# Side-chain changes in a minibinder against a winged helix-turn-helix regulator

The starting design was a 78-residue helical minibinder directed at a winged helix-turn-helix transcriptional regulator from Elioraea, possibly just one domain of it.

Target: MDVSTLDAQAEAAAALLKSLANPVRLKILCALVEGERSVGALAERAGVRETVVSQHLMRLRAEGLVKNRRVATTVYYAITEGPALGVLEALHEAFCRPEQAPRR

Starting binder: MKDEYYYYKKAKELFEELKELGYAKEVERIYKAFIKLVKTIIKEGGGDFDEEAEAIVDADFWSAFYEILKVLAESRQS

This is the structural model for those sequences.
Amino acid sequence: MDVSTLDAQAEAAAALLKSLANPVRLKILCALVEGERSVGALAERAGVRETVVSQHLMRLRAEGLVKNRRVATTVYYAITEGPALGVLEALHEAFCRPEQAPRR
Amino acid sequence: MKDEYYYYKKAKELFEELKELGYAKEVERIYKAFIKLVKTIIKEGGGDFDEEAEAIVDADFWSAFYEILKVLAESRQS
């Protein structure tokens, strides 16, 4: 219940939100909102090389936004369940739905 | 140096631009989701902060929101 703790939590939330302000990273997250993906599938979807995807995934994992699991030789990534999911879904609707026409 | 008013003004200006491009609903949904995320994190930290978010609607929050809107605006400009 410390007021300084509330300020720190607000700053942490803002920092988390700022980490989403990257076009390639947003494309990766959009794909993951739709379902679990391998690194190769994410690279294909985002139109970048796997090494670029891996760099972004390491950042997102460090932020707690994604998690991985290994199945044999393949590593899959998924969105971490939590409070950020609602933001990611809103961003998916805004950025990642190619058929979405502007409305007045 | 930059304060809450600066980023609030920047975000508001960009929101109006996106509104003219037809994305007002998307921006509002993103904003509401940002507010909900912040409230949830504070609640998990032991606070109850429905009155508001005004103590946490500061330069860091508006900066984050503005940066996201920039990405959206740029993605809609070919």

The binder's second and third helices lay across two largely hydrophobic stretches of the target, Leu6 to Pro23 and Pro83 to Phe95. Every structure and effect described here was computed by a predictive model, not measured. Each variant was built from, and compared with, the best design so far, called the incumbent. All changes were in the binder.

## p.Glu20Leu/p.Ile30Ala/p.Phe34Ile/p.Ser63Arg

Binder Ile30 rested on target Ala90 and Leu91, and Phe34 on target Leu17 and Val87. Ser63 grazed target Lys18, while Glu20 had no lasting contact. In the computational screen, this variant was predicted to weaken binding greatly. It could not be placed reliably, perhaps because two hydrophobic contact residues shrank together.

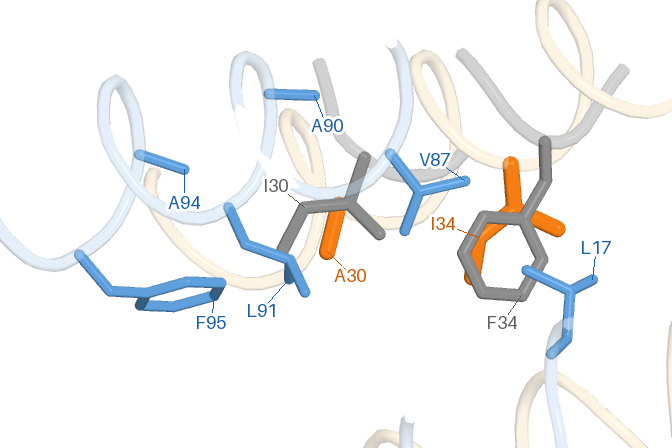
Close-up of p.Ile30Ala/p.Phe34Ile near target Leu17, Val87, Ala90 and Leu91, with old side chains gray, new ones orange and target residues blue. The close-ups each come from a single predicted structure, whose polar contacts are dashed; only those that persist from model to model count as bonds in the text.

## p.Glu20Lys/p.Leu21Phe/p.Ala33Thr/p.Phe34Thr

Binder Ala33 and Phe34 shared target Val87, with Phe34 also reaching Leu17; positions 20 and 21 made no regular contact. The prediction came back with binding far down. No dependable pose emerged, and the threonines may have been too polar for this patch.

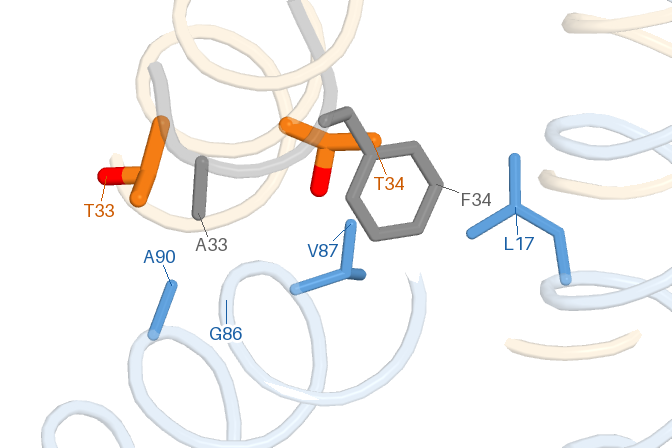
Close-up of p.Ala33Thr/p.Phe34Thr with target Leu17 and Val87.

## p.Arg29Lys

Binder Arg29 lay against target Ala90. After this change, predicted affinity was about the same, and the incumbent stayed. Lys29 formed a salt bridge with target Glu93, while binder Val38 lost target Ala13. Either long, positive side chain probably suited this position.

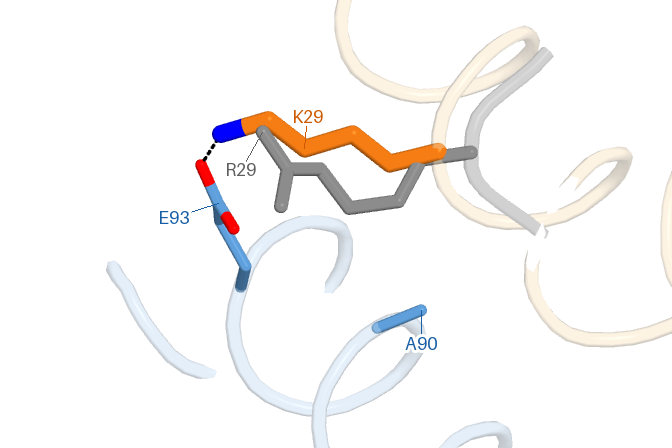
Close-up of p.Arg29Lys with target Ala90 and Glu93.

## p.Lys19Arg/p.Tyr23Asp/p.Phe61Leu/p.Ile68Thr

Binder Ile68 contacted target Leu20 and Ala21, Phe61 brushed target Ala14, and Lys19 and Tyr23 had no consistent partner. The screen predicted much weaker binding. The complex was left uncertain; a smaller, polar residue at 68 was one possible cause among four.

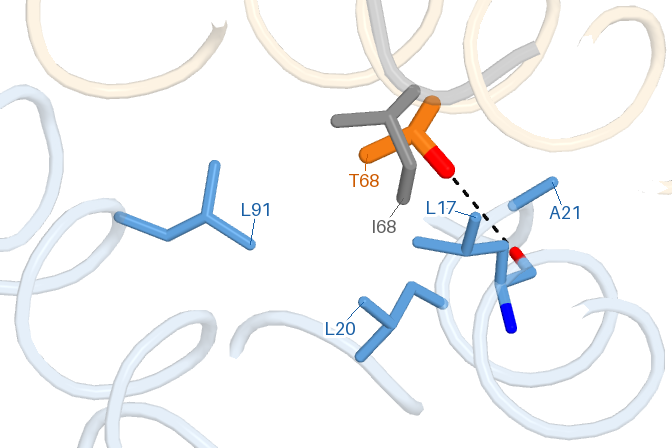
Close-up of p.Ile68Thr with target Leu17, Leu20, Ala21 and Leu91.

## p.Tyr23Thr/p.Ala64Leu/p.Leu72Arg

Binder Ala64 sat against target Leu17 and Lys18, and Leu72 against target Phe95, while Tyr23 lacked a stable contact. The computed call was a steep drop in binding. No trustworthy pose was found. Leucine may have crowded alanine's space, or arginine may have suited Phe95 poorly.

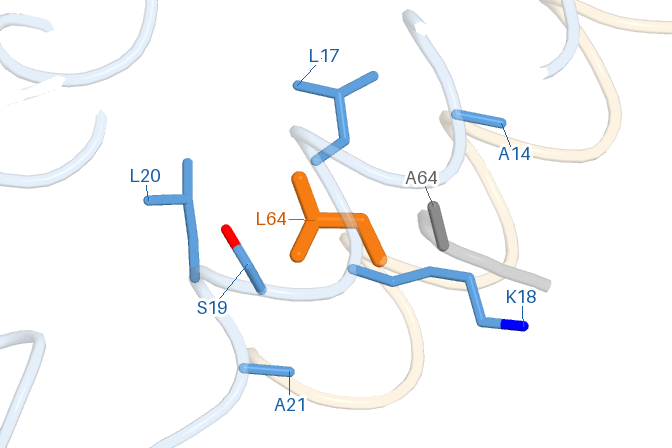
Close-up of p.Ala64Leu, laid onto the earlier design's pose, with target Leu17 and Lys18.

## p.Asp60Tyr

Binder Asp60 touched target Ala14 and sat near the like-charged target Glu11. With tyrosine there, predicted affinity was higher, and this variant became the incumbent. Tyr60 hydrogen-bonded to target Asp7 and lay along Ala10, Glu11 and Ala14, although binder Val38 and Ile56 each lost a contact. Replacing repulsion with a broad ring and a hydrogen-bond donor probably explained the gain.

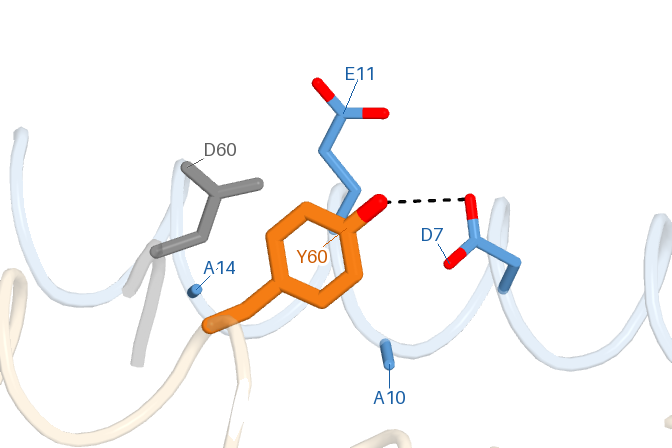
Close-up of p.Asp60Tyr with target Asp7, Ala10, Glu11 and Ala14.

## p.Ala33Phe

Binder Ala33 rested on target Val87. This change was predicted to weaken binding. Phe33 added target Gly86, and binder Phe34 and Phe61 gained contacts, but binder Leu37 lost target Val87, Ile56 lost target Asp7, and Ser63 lost its hydrogen bond to target Lys18. The ring seemingly shifted the fit at a net cost.

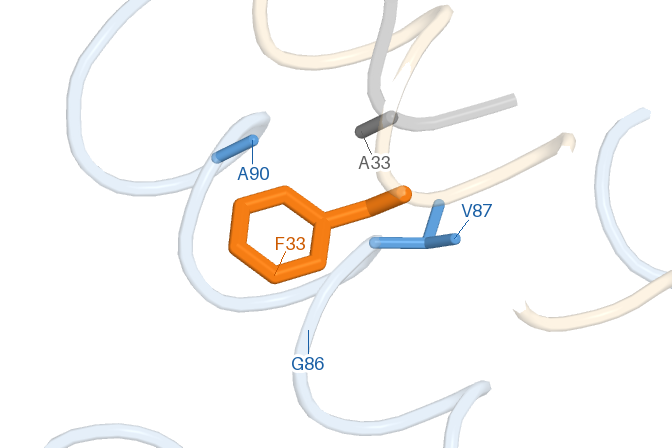
Close-up of p.Ala33Phe with target Gly86, Val87 and Ala90.

## p.Leu37Tyr/p.Val71Glu/p.Ser75Phe

Binder Leu37 touched target Pro83, Ala84 and Val87. Val71 met target Ala21, Pro23 and Phe95, and Ser75 also met Phe95. In the prediction, binding went up, and all three changes were carried forward. Tyr37 added target Ala13, Leu16 and Leu17, while Glu71 and Phe75 kept their predecessors' partners. Bridging both target stretches with tyrosine plausibly helped, though no change was tested alone.

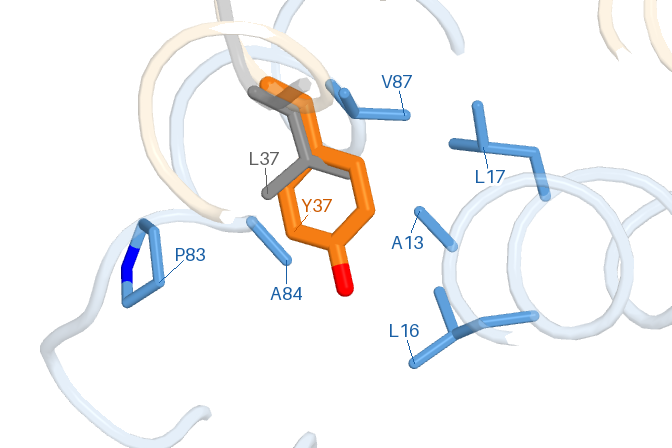
Close-up of p.Leu37Tyr with target Ala13, Leu16, Leu17, Pro83, Ala84 and Val87.

## p.Val57Pro/p.Ile68Lys/p.Glu71Lys

Binder Val57 skimmed target Ala10, Ile68 contacted target Leu20, Ala21 and Leu91, and Glu71 lay on target Ala21, Pro23 and Phe95. After these changes, predicted affinity was far lower, with no credible pose. Proline could have disrupted the third helix, and Lys68 brought charge to a hydrophobic surface.

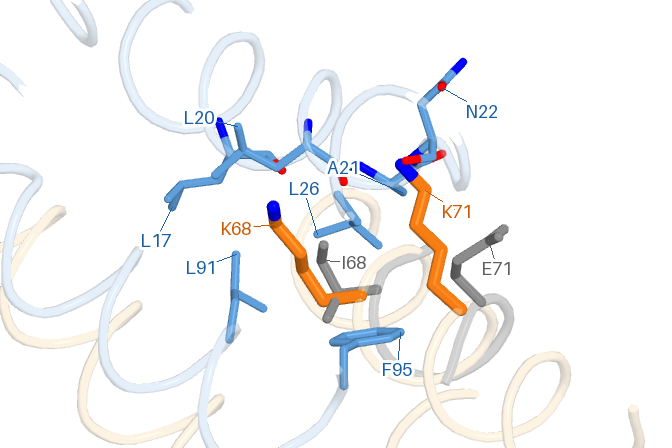
Close-up of p.Ile68Lys/p.Glu71Lys, laid onto the earlier design's pose, with target Leu20, Ala21, Leu91 and Phe95.

## p.Val57Thr

Binder Val57 made only glancing contact with target Ala10. The screen predicted that threonine would weaken binding sharply. Thr57 still only grazed Ala10. Elsewhere, binder Phe34 and Ile41 gained contacts, while Glu26 and Arg29 lost theirs with target Glu93, including a salt bridge. The local contacts did not explain so large an effect.

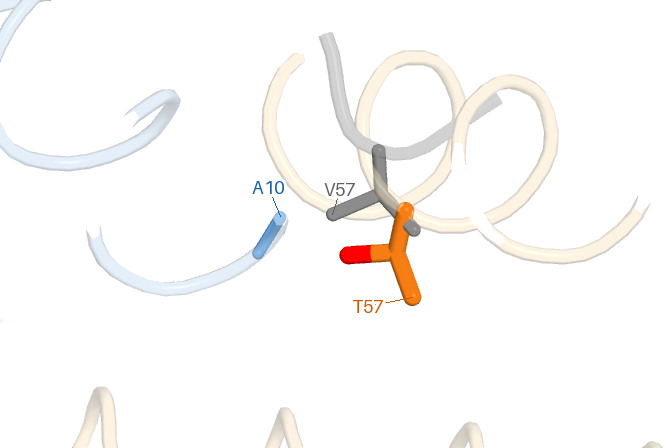
Close-up of p.Val57Thr with target Ala10.

## p.Ile35Lys

Binder Ile35 had no persistent target contact. The computed verdict was essentially flat binding, so the incumbent remained. Lys35 also stayed clear of the target, which probably explained the tolerance, although binder Glu26 lost touch with target Glu93.

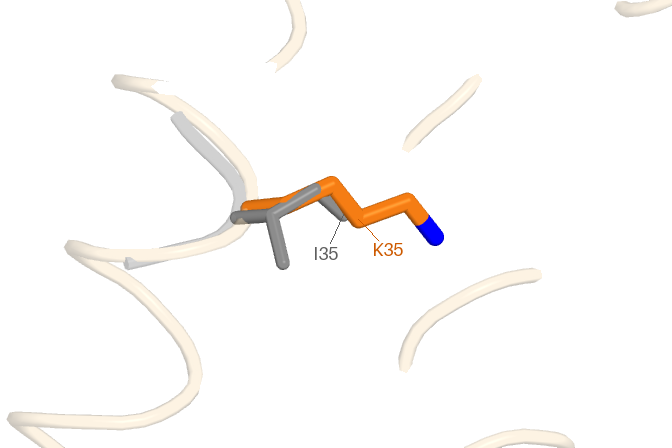
Close-up of p.Ile35Lys, with no target residue near enough to draw.

## p.Tyr23Thr/p.Ile42Gln/p.Tyr60Met/p.Glu67Ala

Binder Tyr23 brushed target Glu99, Ile42 touched target Leu6, and Glu67 touched target Lys18. Tyr60 hydrogen-bonded to target Asp7 and covered Ala10 and Glu11. Afterward, modelled affinity was much lower. Gln42 kept Leu6, but Met60 retained only Ala10, Ala67 left Lys18, and binder Arg29 lost its salt bridge. Losing tyrosine's hydrogen bond and breadth likely contributed.

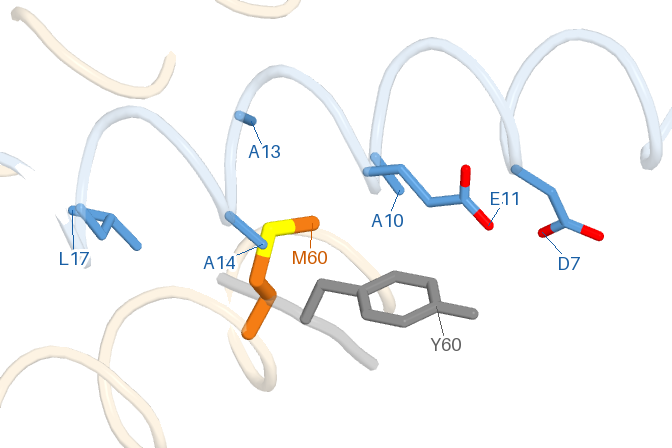
Close-up of p.Tyr60Met with target Asp7, Ala10 and Glu11.

## p.Glu4Ala/p.Phe34Met/p.Val38Met/p.Trp62Tyr

Binder Phe34 contacted target Leu17 and Val87, and Val38 only just reached target Ala13 and Leu17. Glu4 and Trp62 had no regular partners. This variant was predicted to strengthen binding and became the incumbent. Met34 kept both contacts, and Met38 spread over target Ala10, Ala13, Ala14 and Leu17, though binder Ile68 lost contacts. The longer, flexible Met38 may have filled space above the alanines, but its share was not isolated.

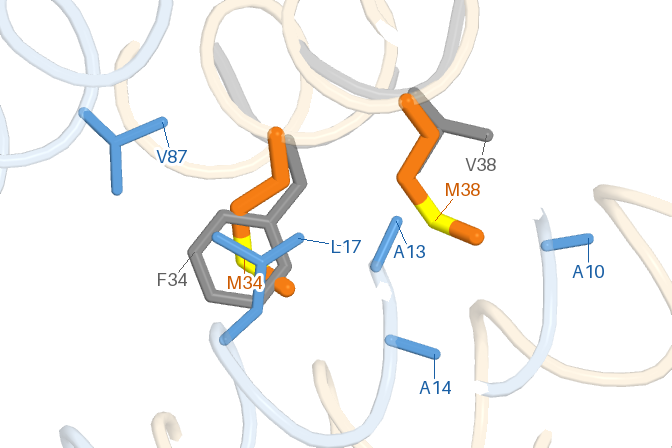
Close-up of p.Phe34Met/p.Val38Met with target Ala10, Ala13, Ala14, Leu17 and Val87.

## p.Arg76Ala

Binder Arg76 hydrogen-bonded to the backbone of target Ala94. The computed call was that binding rose, and the change was kept. Ala76 gave up that bond and merely brushed target Pro102, so its contacts did not account for the gain.

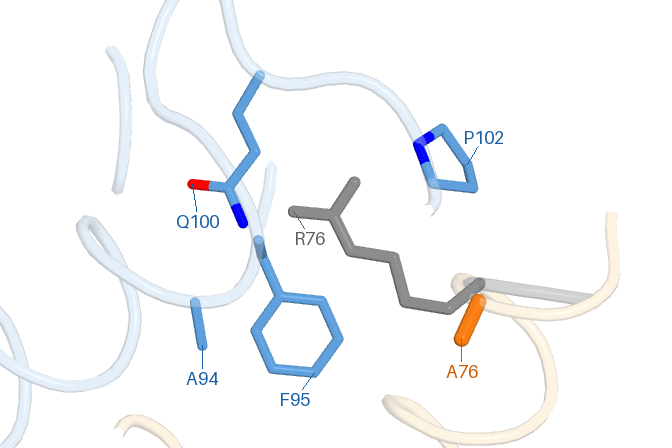
Close-up of p.Arg76Ala with target Ala94, Phe95, Gln100 and Pro102.

## p.Leu21Met/p.Arg29Ile/p.Ala33Leu/p.Met34Asp

Binder Leu21 grazed target Arg103, and Arg29 touched target Ala90 and formed a salt bridge with Glu93. Ala33 and Met34 shared target Val87, with Met34 also on Leu17. Following these changes, expected affinity was far lower, and the pose was unresolved. Asp34 put charge at a hydrophobic site, Ile29 could form no salt bridge, and Leu33 added bulk; any might have mattered.

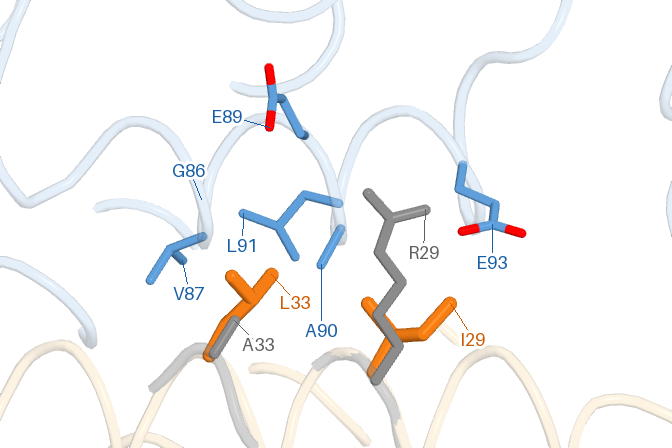
Close-up of p.Arg29Ile/p.Ala33Leu, laid onto the earlier design's pose, with target Val87, Ala90 and Glu93.

## p.Tyr60Gln/p.Ser63Tyr/p.Ala64Leu

Binder Tyr60 and Ser63 hydrogen-bonded to target Asp7 and Lys18, respectively, and Ala64 sat against target Leu17 and Lys18. The screen predicted greatly weakened binding. Gln60 touched only target Ala14, Tyr63 skimmed Lys18, and Leu64 kept alanine's partners. Both hydrogen bonds disappeared, and binder Met38 and Ile42 lost contacts, suggesting a loosened fit.

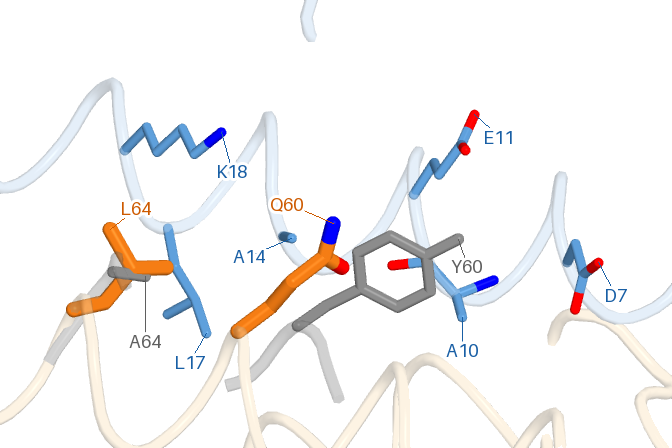
Close-up of p.Tyr60Gln/p.Ala64Leu with target Asp7, Ala14, Leu17 and Lys18.

## p.Arg29Gln/p.Ile56Lys/p.Ala64Glu/p.Ile68Val

Binder Arg29 paired with target Glu93, Ile56 touched target Leu6 and Asp7, Ala64 met target Leu17 and Lys18, and Ile68 met target Ala21. The prediction put binding far down, without a reliable pose. Removing the salt bridge and introducing charges beside two target leucines were plausible causes that could not be separated.

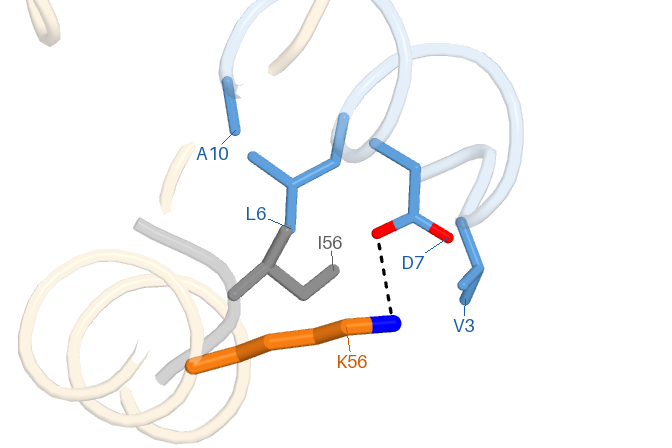
Close-up of p.Ile56Lys with target Val3, Leu6, Asp7 and Ala10.

## The final design and what the target wants

The best design carried p.Glu4Ala/p.Phe34Met/p.Leu37Tyr/p.Val38Met/p.Asp60Tyr/p.Trp62Tyr/p.Val71Glu/p.Ser75Phe/p.Arg76Ala. It was predicted to bind far better than the starting design, with a confidently modelled interface.

Final binder: MKDAYYYYKKAKELFEELKELGYAKEVERIYKAMIKYMKTIIKEGGGDFDEEAEAIVDAYFYSAFYEILKELAEFAQS

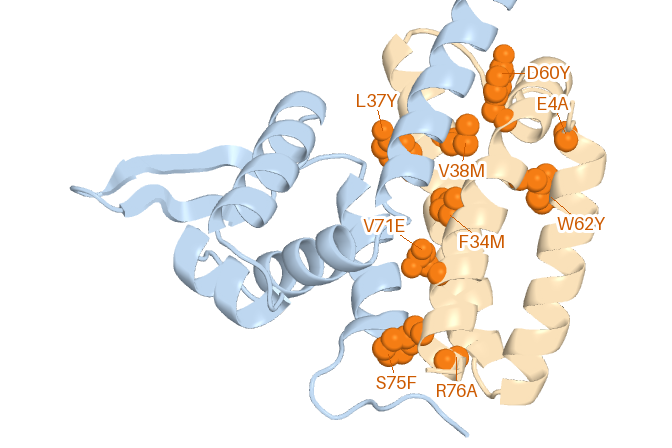
The whole final complex, with the target pale blue, the binder pale orange and side chains that differ from the start as orange spheres.

The predictions favored broad hydrophobic coverage of target Ala10, Ala13, Ala14, Leu17, Val87 and Leu91, supplied by binder Ile30, Met34, Tyr37 and Met38. Binder Ile42 and Ile56 covered target Leu6, Ile68 met target Ala21, and Glu71, Leu72 and Phe75 surrounded target Phe95.

Among polar contacts, the clearest predicted preference was tyrosine at binder position 60, hydrogen-bonding to target Asp7. Arginine or lysine at 29 suited target Glu93. In the final model, binder Ser63 also hydrogen-bonded to target Lys18, and binder Gly22, Tyr23 and Glu26 held target Arg103.

The predictions favored alanine over phenylalanine at binder position 33, valine over threonine at 57, and alanine over arginine at 76, and argued against aspartate at 60, beside target Glu11. More tentatively, since these changes came only in groups, they favored keeping 64 small and avoiding shortened or polar side chains at 30, 34 and 68.